Scientist: How does an antibody grip a site that mixes exposed backbone, charges of both signs and small nonpolar patches? Polar groups that give up water need new partners, while the nonpolar parts need a close fit. The target is thioredoxin from Candidatus Poseidoniales and the binder is an Fv, numbered sequentially along each chain.

Target: MHLRAMTHVDEALGQGGRITLLVIGRPGCDDCTRWHHELEQWEGSPLLDIVTLNIRSDLGSSFKEANTWASHIDMVPFNVLYVNGEACAHWNGGQLTGLTDRLAQTGGSPSS

Starting design: VH: QVQLKESGPGLVAPSQSLSITCTVSGFSLTIYEVNWVRQPPGKGLEWLGMILLTGSAYYNSALKSRLSISKDNSKSQVFLKMNSLHTDDTARYYCARAKGKGFAYWGQGTTLTVSS VL: DIQMTQSPASLSASVGETVTITCRASGNINGYLAWYQQKQGKSPQLLVYYADKLADGVPSRFSGSGSGTQYSLKINSLQPEDFGSYYCQHAYTNTITFGGGTKLEIK

Here is the predicted structure of the unmutated complex.
């Protein structure tokens, strides 16, 4: 899958029947680097977008101000799944099964 | 090695129902969605629908009242059902899997002829 | 639903020529566009995804471009194996659609 960096704190995630995985990490995080590589090798889903955020960046600070739950993140990589514009799952860790299990529970709804 | 293979009845009478099976190998249906695409003779490609990891599906809006897509993860099979067949449903039917945003893997397709 | 209008419907060209095929979407698809080649009697093959990224094993004489509602596939220095049908496809919404196709024939 292609990974793109978040560009604005107000970026619309999971809109239009799309699903967004937000991957939150920091510089120097080996587990974050391994998770990015695994996601890049995974051939993925047509309706899934993967967006990255460096939590230590200026944008990361703005994101934590706009999303107060993000101030409690103490372990990275941290994942948030957005469906229909709303965060519907979040977890730490870098295993593909963690993502695909959550996609199988909450990903995709014809009319919600 | 990623492979998809369609199997179906070949010939069906109008007003009857179609059932086509896509058997997949080299990947798990718990990790990847599968899409259905058809092509009438001498015509273009038409997307029919996608089976999601949830077991729900998205459908082509014009056909959704007649379509049902389901799967059996343990058998590595995806099923396409279409009711109330017309002669216009005569086509080659493909299953396909994406790589990112494009369909990188296709079955060879199976031909359906709808004729009395 | 987003409709894809592909042009031209058919095109004749000689080996060594450069050709361009276009797709127009009825609404913004934000670069979520793929291109396929289909040779007669064969399954479609992915050429380009995300508007401008070449699929694995696709020769560099193929290139995709575009944004918003307008997209192009360019084939430089046509080879004998490039003749066939070409389709665009968007994957921006949960209802995927293909363009009508372009038949590229030897002149």
């Amino acid at each position: 899958m292609h990974l793109r960096a978040m560009t604005h704190v107000d970026e619309a995630l999971g809109q239009g029947g799309r699903i967004t995985l937000l991957v939150i990490g920091r510089p120097g995080c080996d587990d974050c680097t391994r998770w990015h590589h695994e996601l890049e090798q995974w051939e993925g889903s047509p309706l899934l977008d993967i967006v990255t955020l460096n939590i230590r960046s200026d944008l990361g600070s703005s994101f934590k101000e706009a999303n107060t739950w993000a101030s409690h993140i103490d372990m990275v990589p941290f994942n948030v799944l957005y469906v229909n514009g709303e965060a519907c799952a979040h977890w730490n860790g870098g295993q593909l099964t963690g993502l695909t299990d959550r996609l199988a529970q909450t990903g995709g709804s014809p009319s919600s | 090695q990623v492979q998809l293979k369609e199997s179906g009845p070949g010939l069906v009478a109008p007003s009857q129902s179609l059932s086509i099976t896509c058997t997949v190998s080299g990947f798990s249906l718990t990790i990847y969605e599968v899409n259905w695409v058809r092509q009438p003779p001498g015509k273009g490609l038409e997307w029919l629908g996608m089976i999601l990891l949830t077991g729900s599906a998205y459908y082509n809006s014009a056909l959704k009242s007649r379509l049902s897509i389901s799967k059996d993860n343990s058998k590595s099979q995806v099923f396409l059902k279409m009711n109330s067949l017309h002669t216009d449903d005569t086509a080659r039917y493909y299953c396909a899997r994406a790589k990112g945003k494009g369909f990188a893997y296709w079955g060879q397709g199976t031909t359906l002829t709808v004729s009395s | 639903d987003i409709q894809m209008t592909q042009s031209p419907a058919s095109l004749s060209a000689s080996v060594g020529e450069t050709v361009t095929i276009t797709c127009r979407a009825s609404g913004n698809i934000n670069g979520y566009l793929a291109w396929y080649q289909q040779k007669q009697g064969k399954s479609p093959q992915l050429l380009v995804y995300y508007a401008d990224k070449l699929a694995d094993g696709v020769p560099s004489r193929f290139s995709g471009s575009g944004s918003g509602t307008q997209y192009s596939l360019k084939i430089n220095s046509l080879q004998p194996e490039d003749f066939g049908s070409y389709y665009c496809q968007h994957a921006y919404t949960n209802t995927i659609t293909f363009g009508g196709g372009t038949k590229l024939e030897i002149k």

Colleague: All the structures and binding effects here are inferred by computation, not observed. In the starting model, VH surrounds the target loop from W42 to L47 and reaches a helix at T100, L103 and A104. VL meets the target's R18 and D49.

Scientist: What does T to S at position 93 of VL do?

Colleague: Computed binding is about level, so T stays. In CDR-L3, T93 only grazes the target's G16 and L47, and serine grazes those and R18. VH R97 also stops packing against target E43. The missing methyl seems to contribute little.

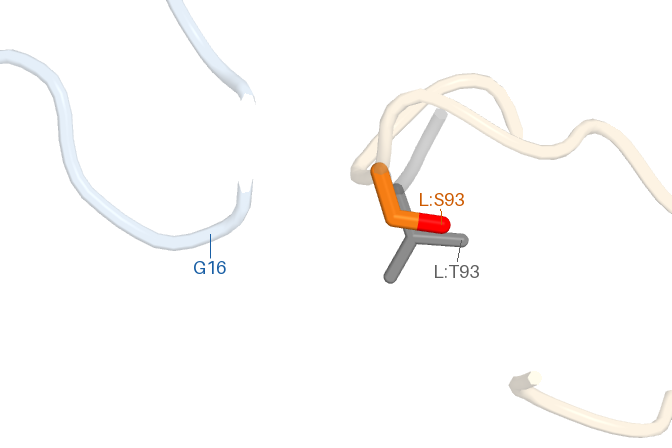
T to S at VL 93 near target G16, with the old side chain gray, the new one orange and target residues blue. Only one of the repeated predictions is pictured each time, with dashes for its possible hydrogen bonds; the text follows the consensus of the predictions, so the two can differ.

Scientist: And I to V at position 31 of VH?

Colleague: Computed binding goes up, making this the best design so far. This CDR-H1 isoleucine lies against the target's W42 and T100, while valine holds only W42. The packing of VH R97 on E43 drops out here too. A shorter branched side chain may sit more comfortably beside the tryptophan, but lost contacts alone don't explain a gain.

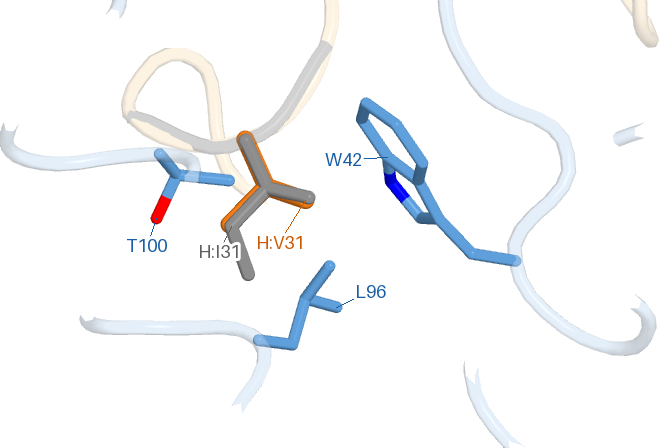
I to V at VH 31, with target W42, L96 and T100.

Scientist: With V31 in place, what about L to G at position 53 of VH?

Colleague: It scores far below the best design so far. From CDR-H2, L53 covers T100, L103 and A104 on the target helix, and with glycine no reliable complex emerges. Removing the side chain probably uncovers that patch, and glycine may also loosen the loop.

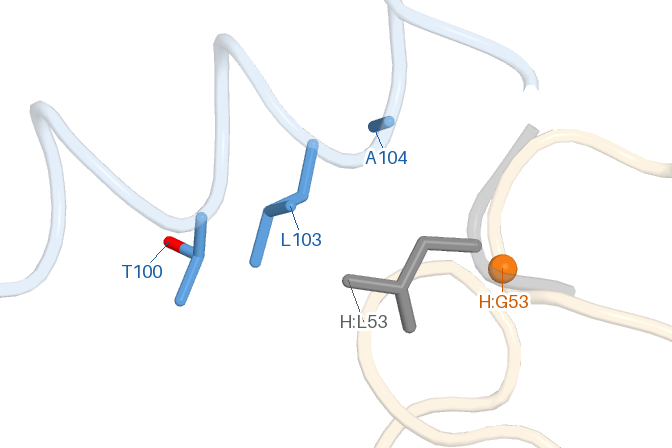
L to G at VH 53, with target T100, L103 and A104.

Scientist: Next door, L to N at position 52 of VH?

Colleague: That is predicted to impair binding severely. L52 rests on the target's G108, whereas the asparagine variant has no dependable placement. Glycine lets a nonpolar group come close to the backbone. An amide of similar size may lose water there without finding hydrogen bonds to compensate.

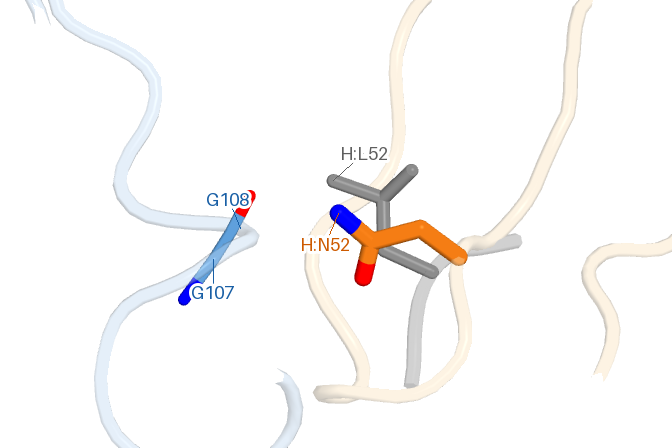
L to N at VH 52, overlaid on the earlier design's pose, with target G107 and G108.

Scientist: How does Y to L at position 32 of VH fare?

Colleague: Computed binding goes down sharply. This CDR-H1 tyrosine lies along the target's W42, E43 and G44, and in the starting model it hydrogen-bonds to the E43 backbone. With leucine, the docking is uncertain. Leucine has neither the flat ring nor the hydroxyl, and either could matter.

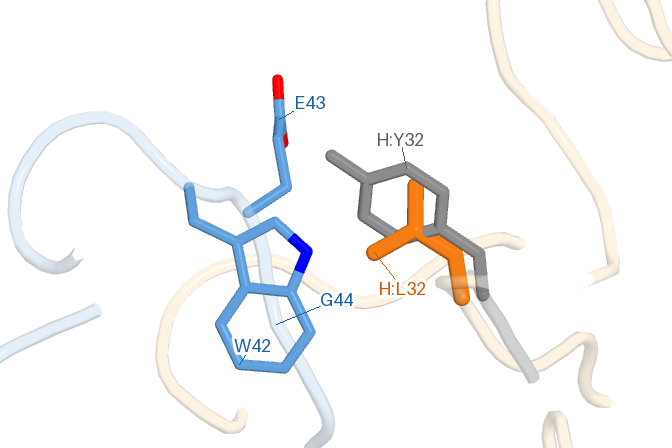
Y to L at VH 32, with target W42, E43 and G44.

Scientist: What happens with N to H at position 94 of VL?

Colleague: The variant scores below the best design so far. N94 in CDR-L3 sits against the target's G17, while histidine only brushes G16, G17 and L47. The ring seems to trade one snug contact for several loose ones.

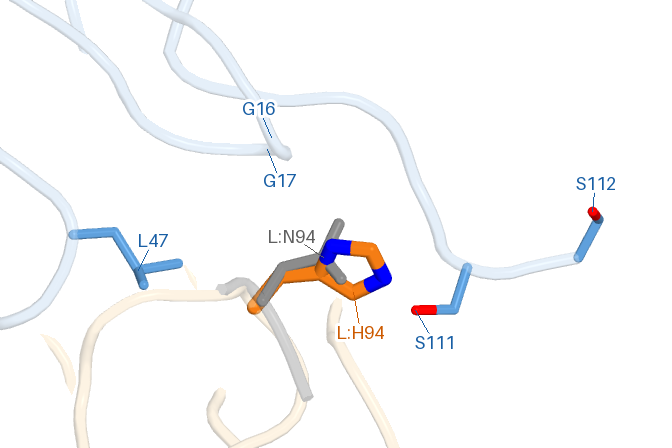
N to H at VL 94, with target G16, G17 and L47 among the residues drawn.

Scientist: In CDR-H3, G to Q at position 100 of VH?

Colleague: It is predicted to impair binding greatly. VH G100 makes a backbone-to-backbone hydrogen bond with the target's E43, and the glutamine variant finds no convincing pose. The original contact uses no side chain, so it doesn't tell us why glutamine fares this way.

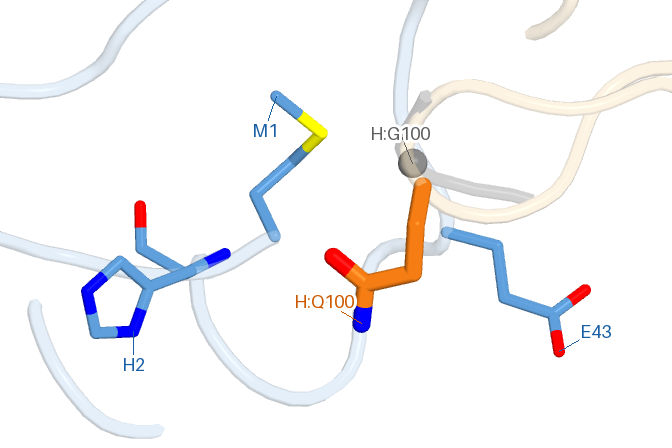
G to Q at VH 100, with target M1, H2 and E43.

Scientist: And A to R at position 91 of VL?

Colleague: Computed binding goes down a long way. The backbone of A91, in CDR-L3, hydrogen-bonds to the target's R18, but with arginine the complex cannot be placed reliably. Target R18 and VH K101 are already close together, so another positive charge may be unwelcome.

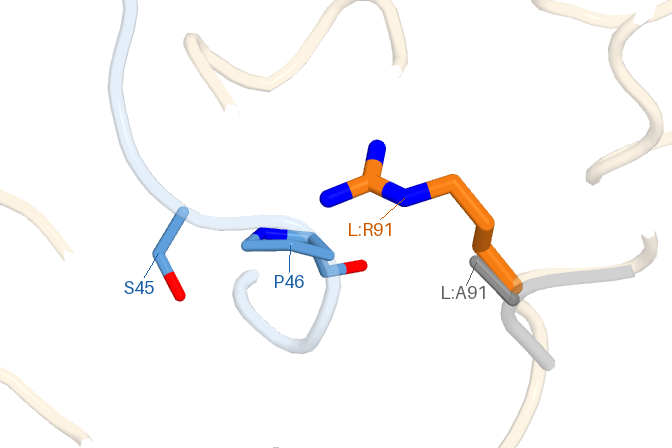
A to R at VL 91, overlaid on the earlier design's pose, with target S45 and P46.

Scientist: Back at position 53 of VH, what about L to A?

Colleague: This also scores far below the best design so far, again without a trustworthy pose. Alanine is less flexible than glycine, so a loosened loop is unlikely to be the whole story. Both substitutions suggest that it takes leucine's reach to cover the target's T100, L103 and A104.

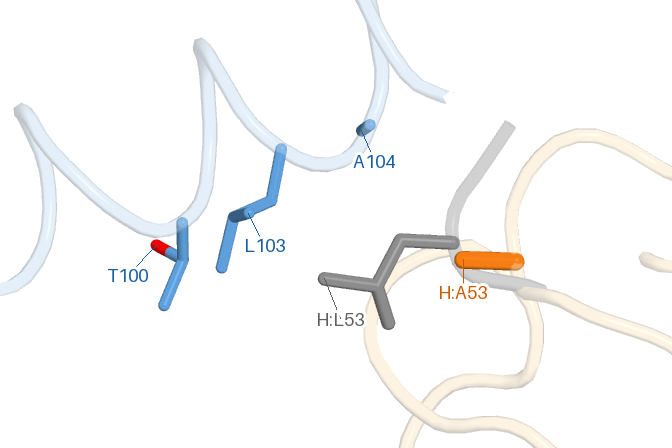
L to A at VH 53, with target T100, L103 and A104.

Scientist: What does A to L at position 91 of VL give?

Colleague: It is predicted to improve binding, and L91 joins V31 in the best design so far. The backbone hydrogen bond to target R18 persists, and no new contact accounts for the gain. Leucine might fill space near target P46 or steady its own loop. It also suggests that arginine's trouble is charge or length, since some extra bulk fits.

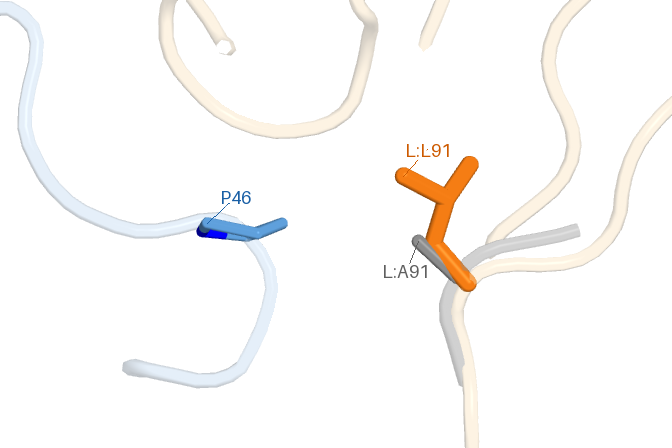
A to L at VL 91, with target P46.

Scientist: On that design, T to F at position 93 of VL?

Colleague: Computed binding goes down steeply. Threonine only skims the target's G16 and L47, whereas phenylalanine presses on G16. Closer contact need not be favorable, and a large ring may fit poorly at an edge where small, polar serine is tolerated.

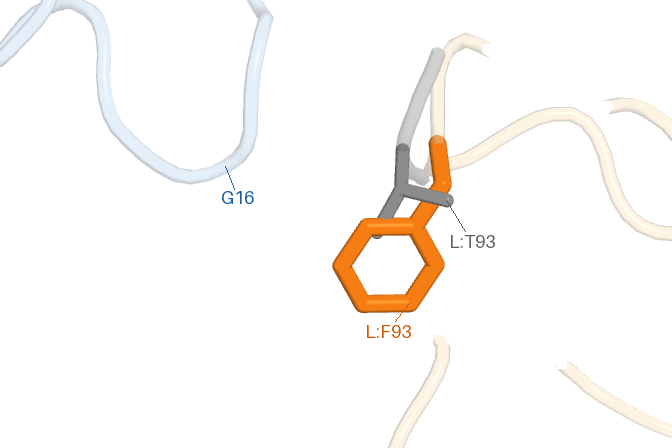
T to F at VL 93, with target G16.

Scientist: How about E to T at position 33 of VH?

Colleague: The variant scores far below the best design so far. E33 in CDR-H1 touches the target's S45 and hydrogen-bonds to it, while threonine yields no well-defined complex. Threonine can form hydrogen bonds too, but it probably lacks the reach, and a neutral hydroxyl is a weaker acceptor than a carboxylate.

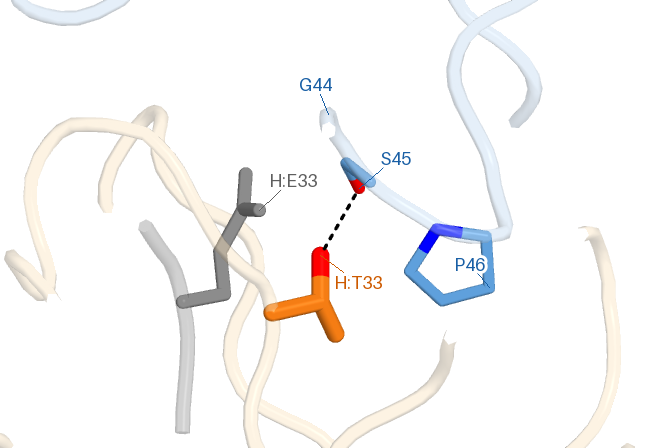
E to T at VH 33, with target G44, S45 and P46.

Scientist: And Y to S at position 32 of VL?

Colleague: That is predicted to impair binding heavily. The CDR-L1 tyrosine packs against the target's R18 and D49 and hydrogen-bonds to D49, while serine keeps no stable contact. Elsewhere, VL Y50 and K53 pick up target H2, VH K101 bonds to the target's P46 backbone, and VH L53 loses target T100. Those shifts apparently cannot replace a ring that both covers R18 and carries a hydroxyl out to D49.

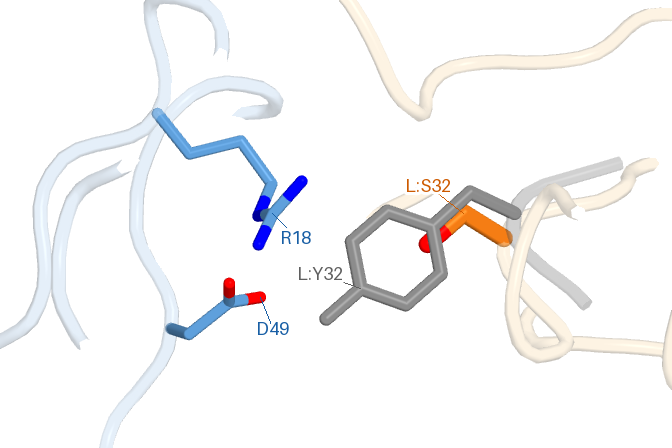
Y to S at VL 32, with target R18 and D49.

Scientist: What about T to P at position 93 of VL?

Colleague: Computed binding goes down markedly. Threonine's light touch on target G16 and L47 gives way to a complex with no credible pose. Proline restricts the backbone and removes its NH, which could distort CDR-L3, where the neighboring L91 and Y92 hold target R18.

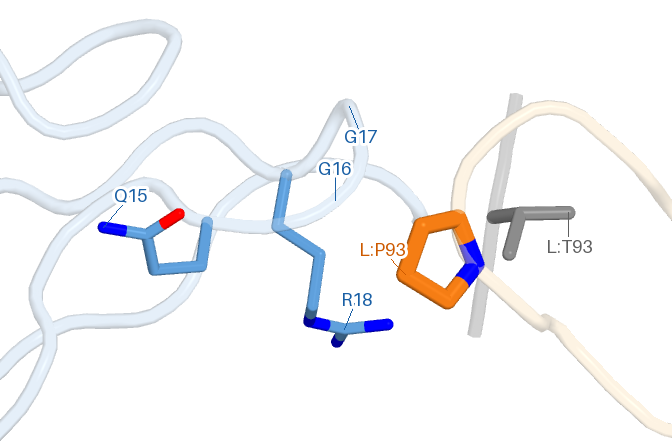
T to P at VL 93, with target Q15, G16, G17 and R18.

Scientist: In CDR-H2, T to S at position 54 of VH?

Colleague: This scores above the best design so far and takes its place. Both residues lie against the target's A104, and an on-and-off contact between VH V31 and target T100 is lost. Dropping the methyl might ease the fit at the end of the helix, though the contacts don't establish a cause.

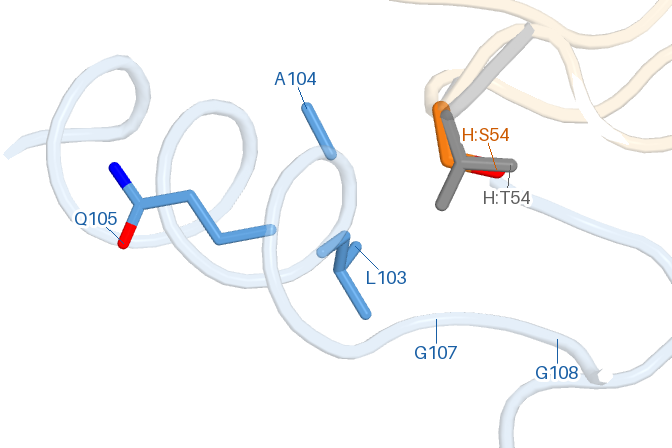
T to S at VH 54, with target L103, A104, Q105, G107 and G108.

Scientist: With S54 added, what does G to H at position 100 of VH do?

Colleague: Computed binding is essentially unchanged, so glycine stays. Histidine keeps the backbone hydrogen bond to target E43, while VH E33 gains packing on target S45 and VH S54 on target G107. There is evidently room for a side chain, although this one brings no clear benefit.

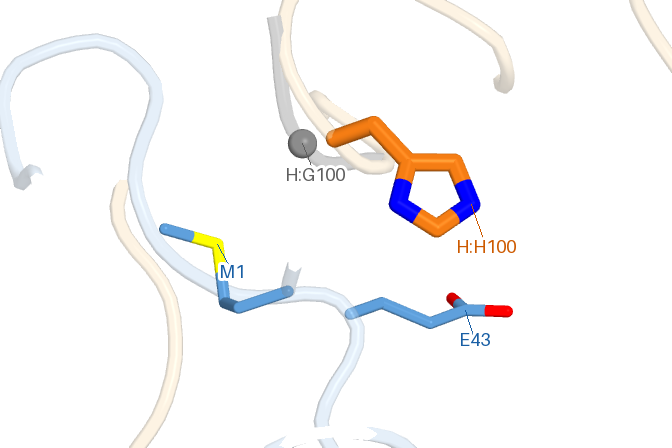
G to H at VH 100, with target M1 and E43.

Scientist: And G to R at position 100 of VH?

Colleague: It scores about even with the best design so far, and glycine again stays. The backbone bond to target E43 holds and VH E33 gains packing on target S45, but arginine forms no salt bridge with E43. Bulk alone therefore cannot explain the glutamine result, which comes from an earlier design and remains unexplained.

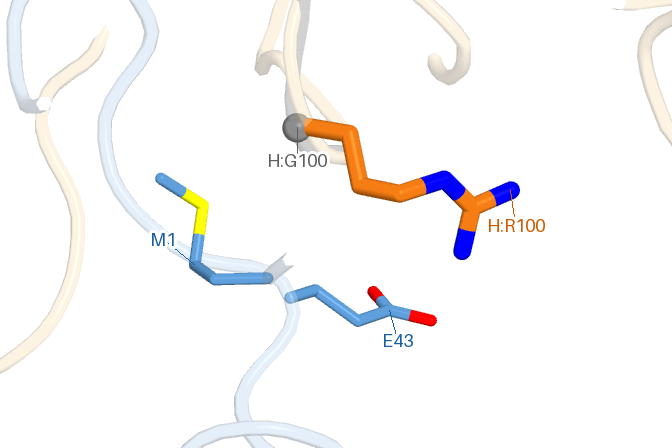
G to R at VH 100, with target M1 and E43.

Scientist: Which design is best overall?

Colleague: The one with I to V at position 31 and T to S at position 54 of VH, plus A to L at position 91 of VL. Its computed binding is far above the starting design's, and its interface is predicted with confidence.

Final design: VH: QVQLKESGPGLVAPSQSLSITCTVSGFSLTVYEVNWVRQPPGKGLEWLGMILLSGSAYYNSALKSRLSISKDNSKSQVFLKMNSLHTDDTARYYCARAKGKGFAYWGQGTTLTVSS VL: DIQMTQSPASLSASVGETVTITCRASGNINGYLAWYQQKQGKSPQLLVYYADKLADGVPSRFSGSGSGTQYSLKINSLQPEDFGSYYCQHLYTNTITFGGGTKLEIK

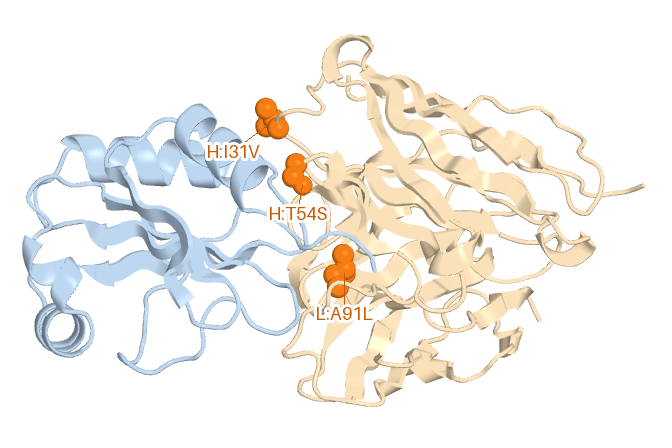
The final complex, with the target pale blue, the binder pale orange and the side chains that differ from the start as orange spheres.

Scientist: So what does this target want from a binder?

Colleague: The predictions favor a tyrosine at VH 32 along the target's W42 to G44, a glutamate at VH 33 reaching S45, and leucines at VH 52 and 53 against G108 and the helix. In VL, they favor Y32 spanning target R18 and D49, with the backbone at 91 and 92 bonded to R18. The models also keep salt bridges from VH R97 and K99 to target E43 and from VH K101 to target D49, though no variant tests these.

Around that core, the predicted gains come from modest changes in size: smaller valine and serine at VH 31 and 54, and a larger, uncharged leucine at VL 91. A small polar residue suits VL 93, and asparagine is preferred to histidine at VL 94. The predictions argue against shortening the core side chains or placing asparagine at VH 52, glutamine at VH 100, arginine at VL 91, or phenylalanine or proline at VL 93.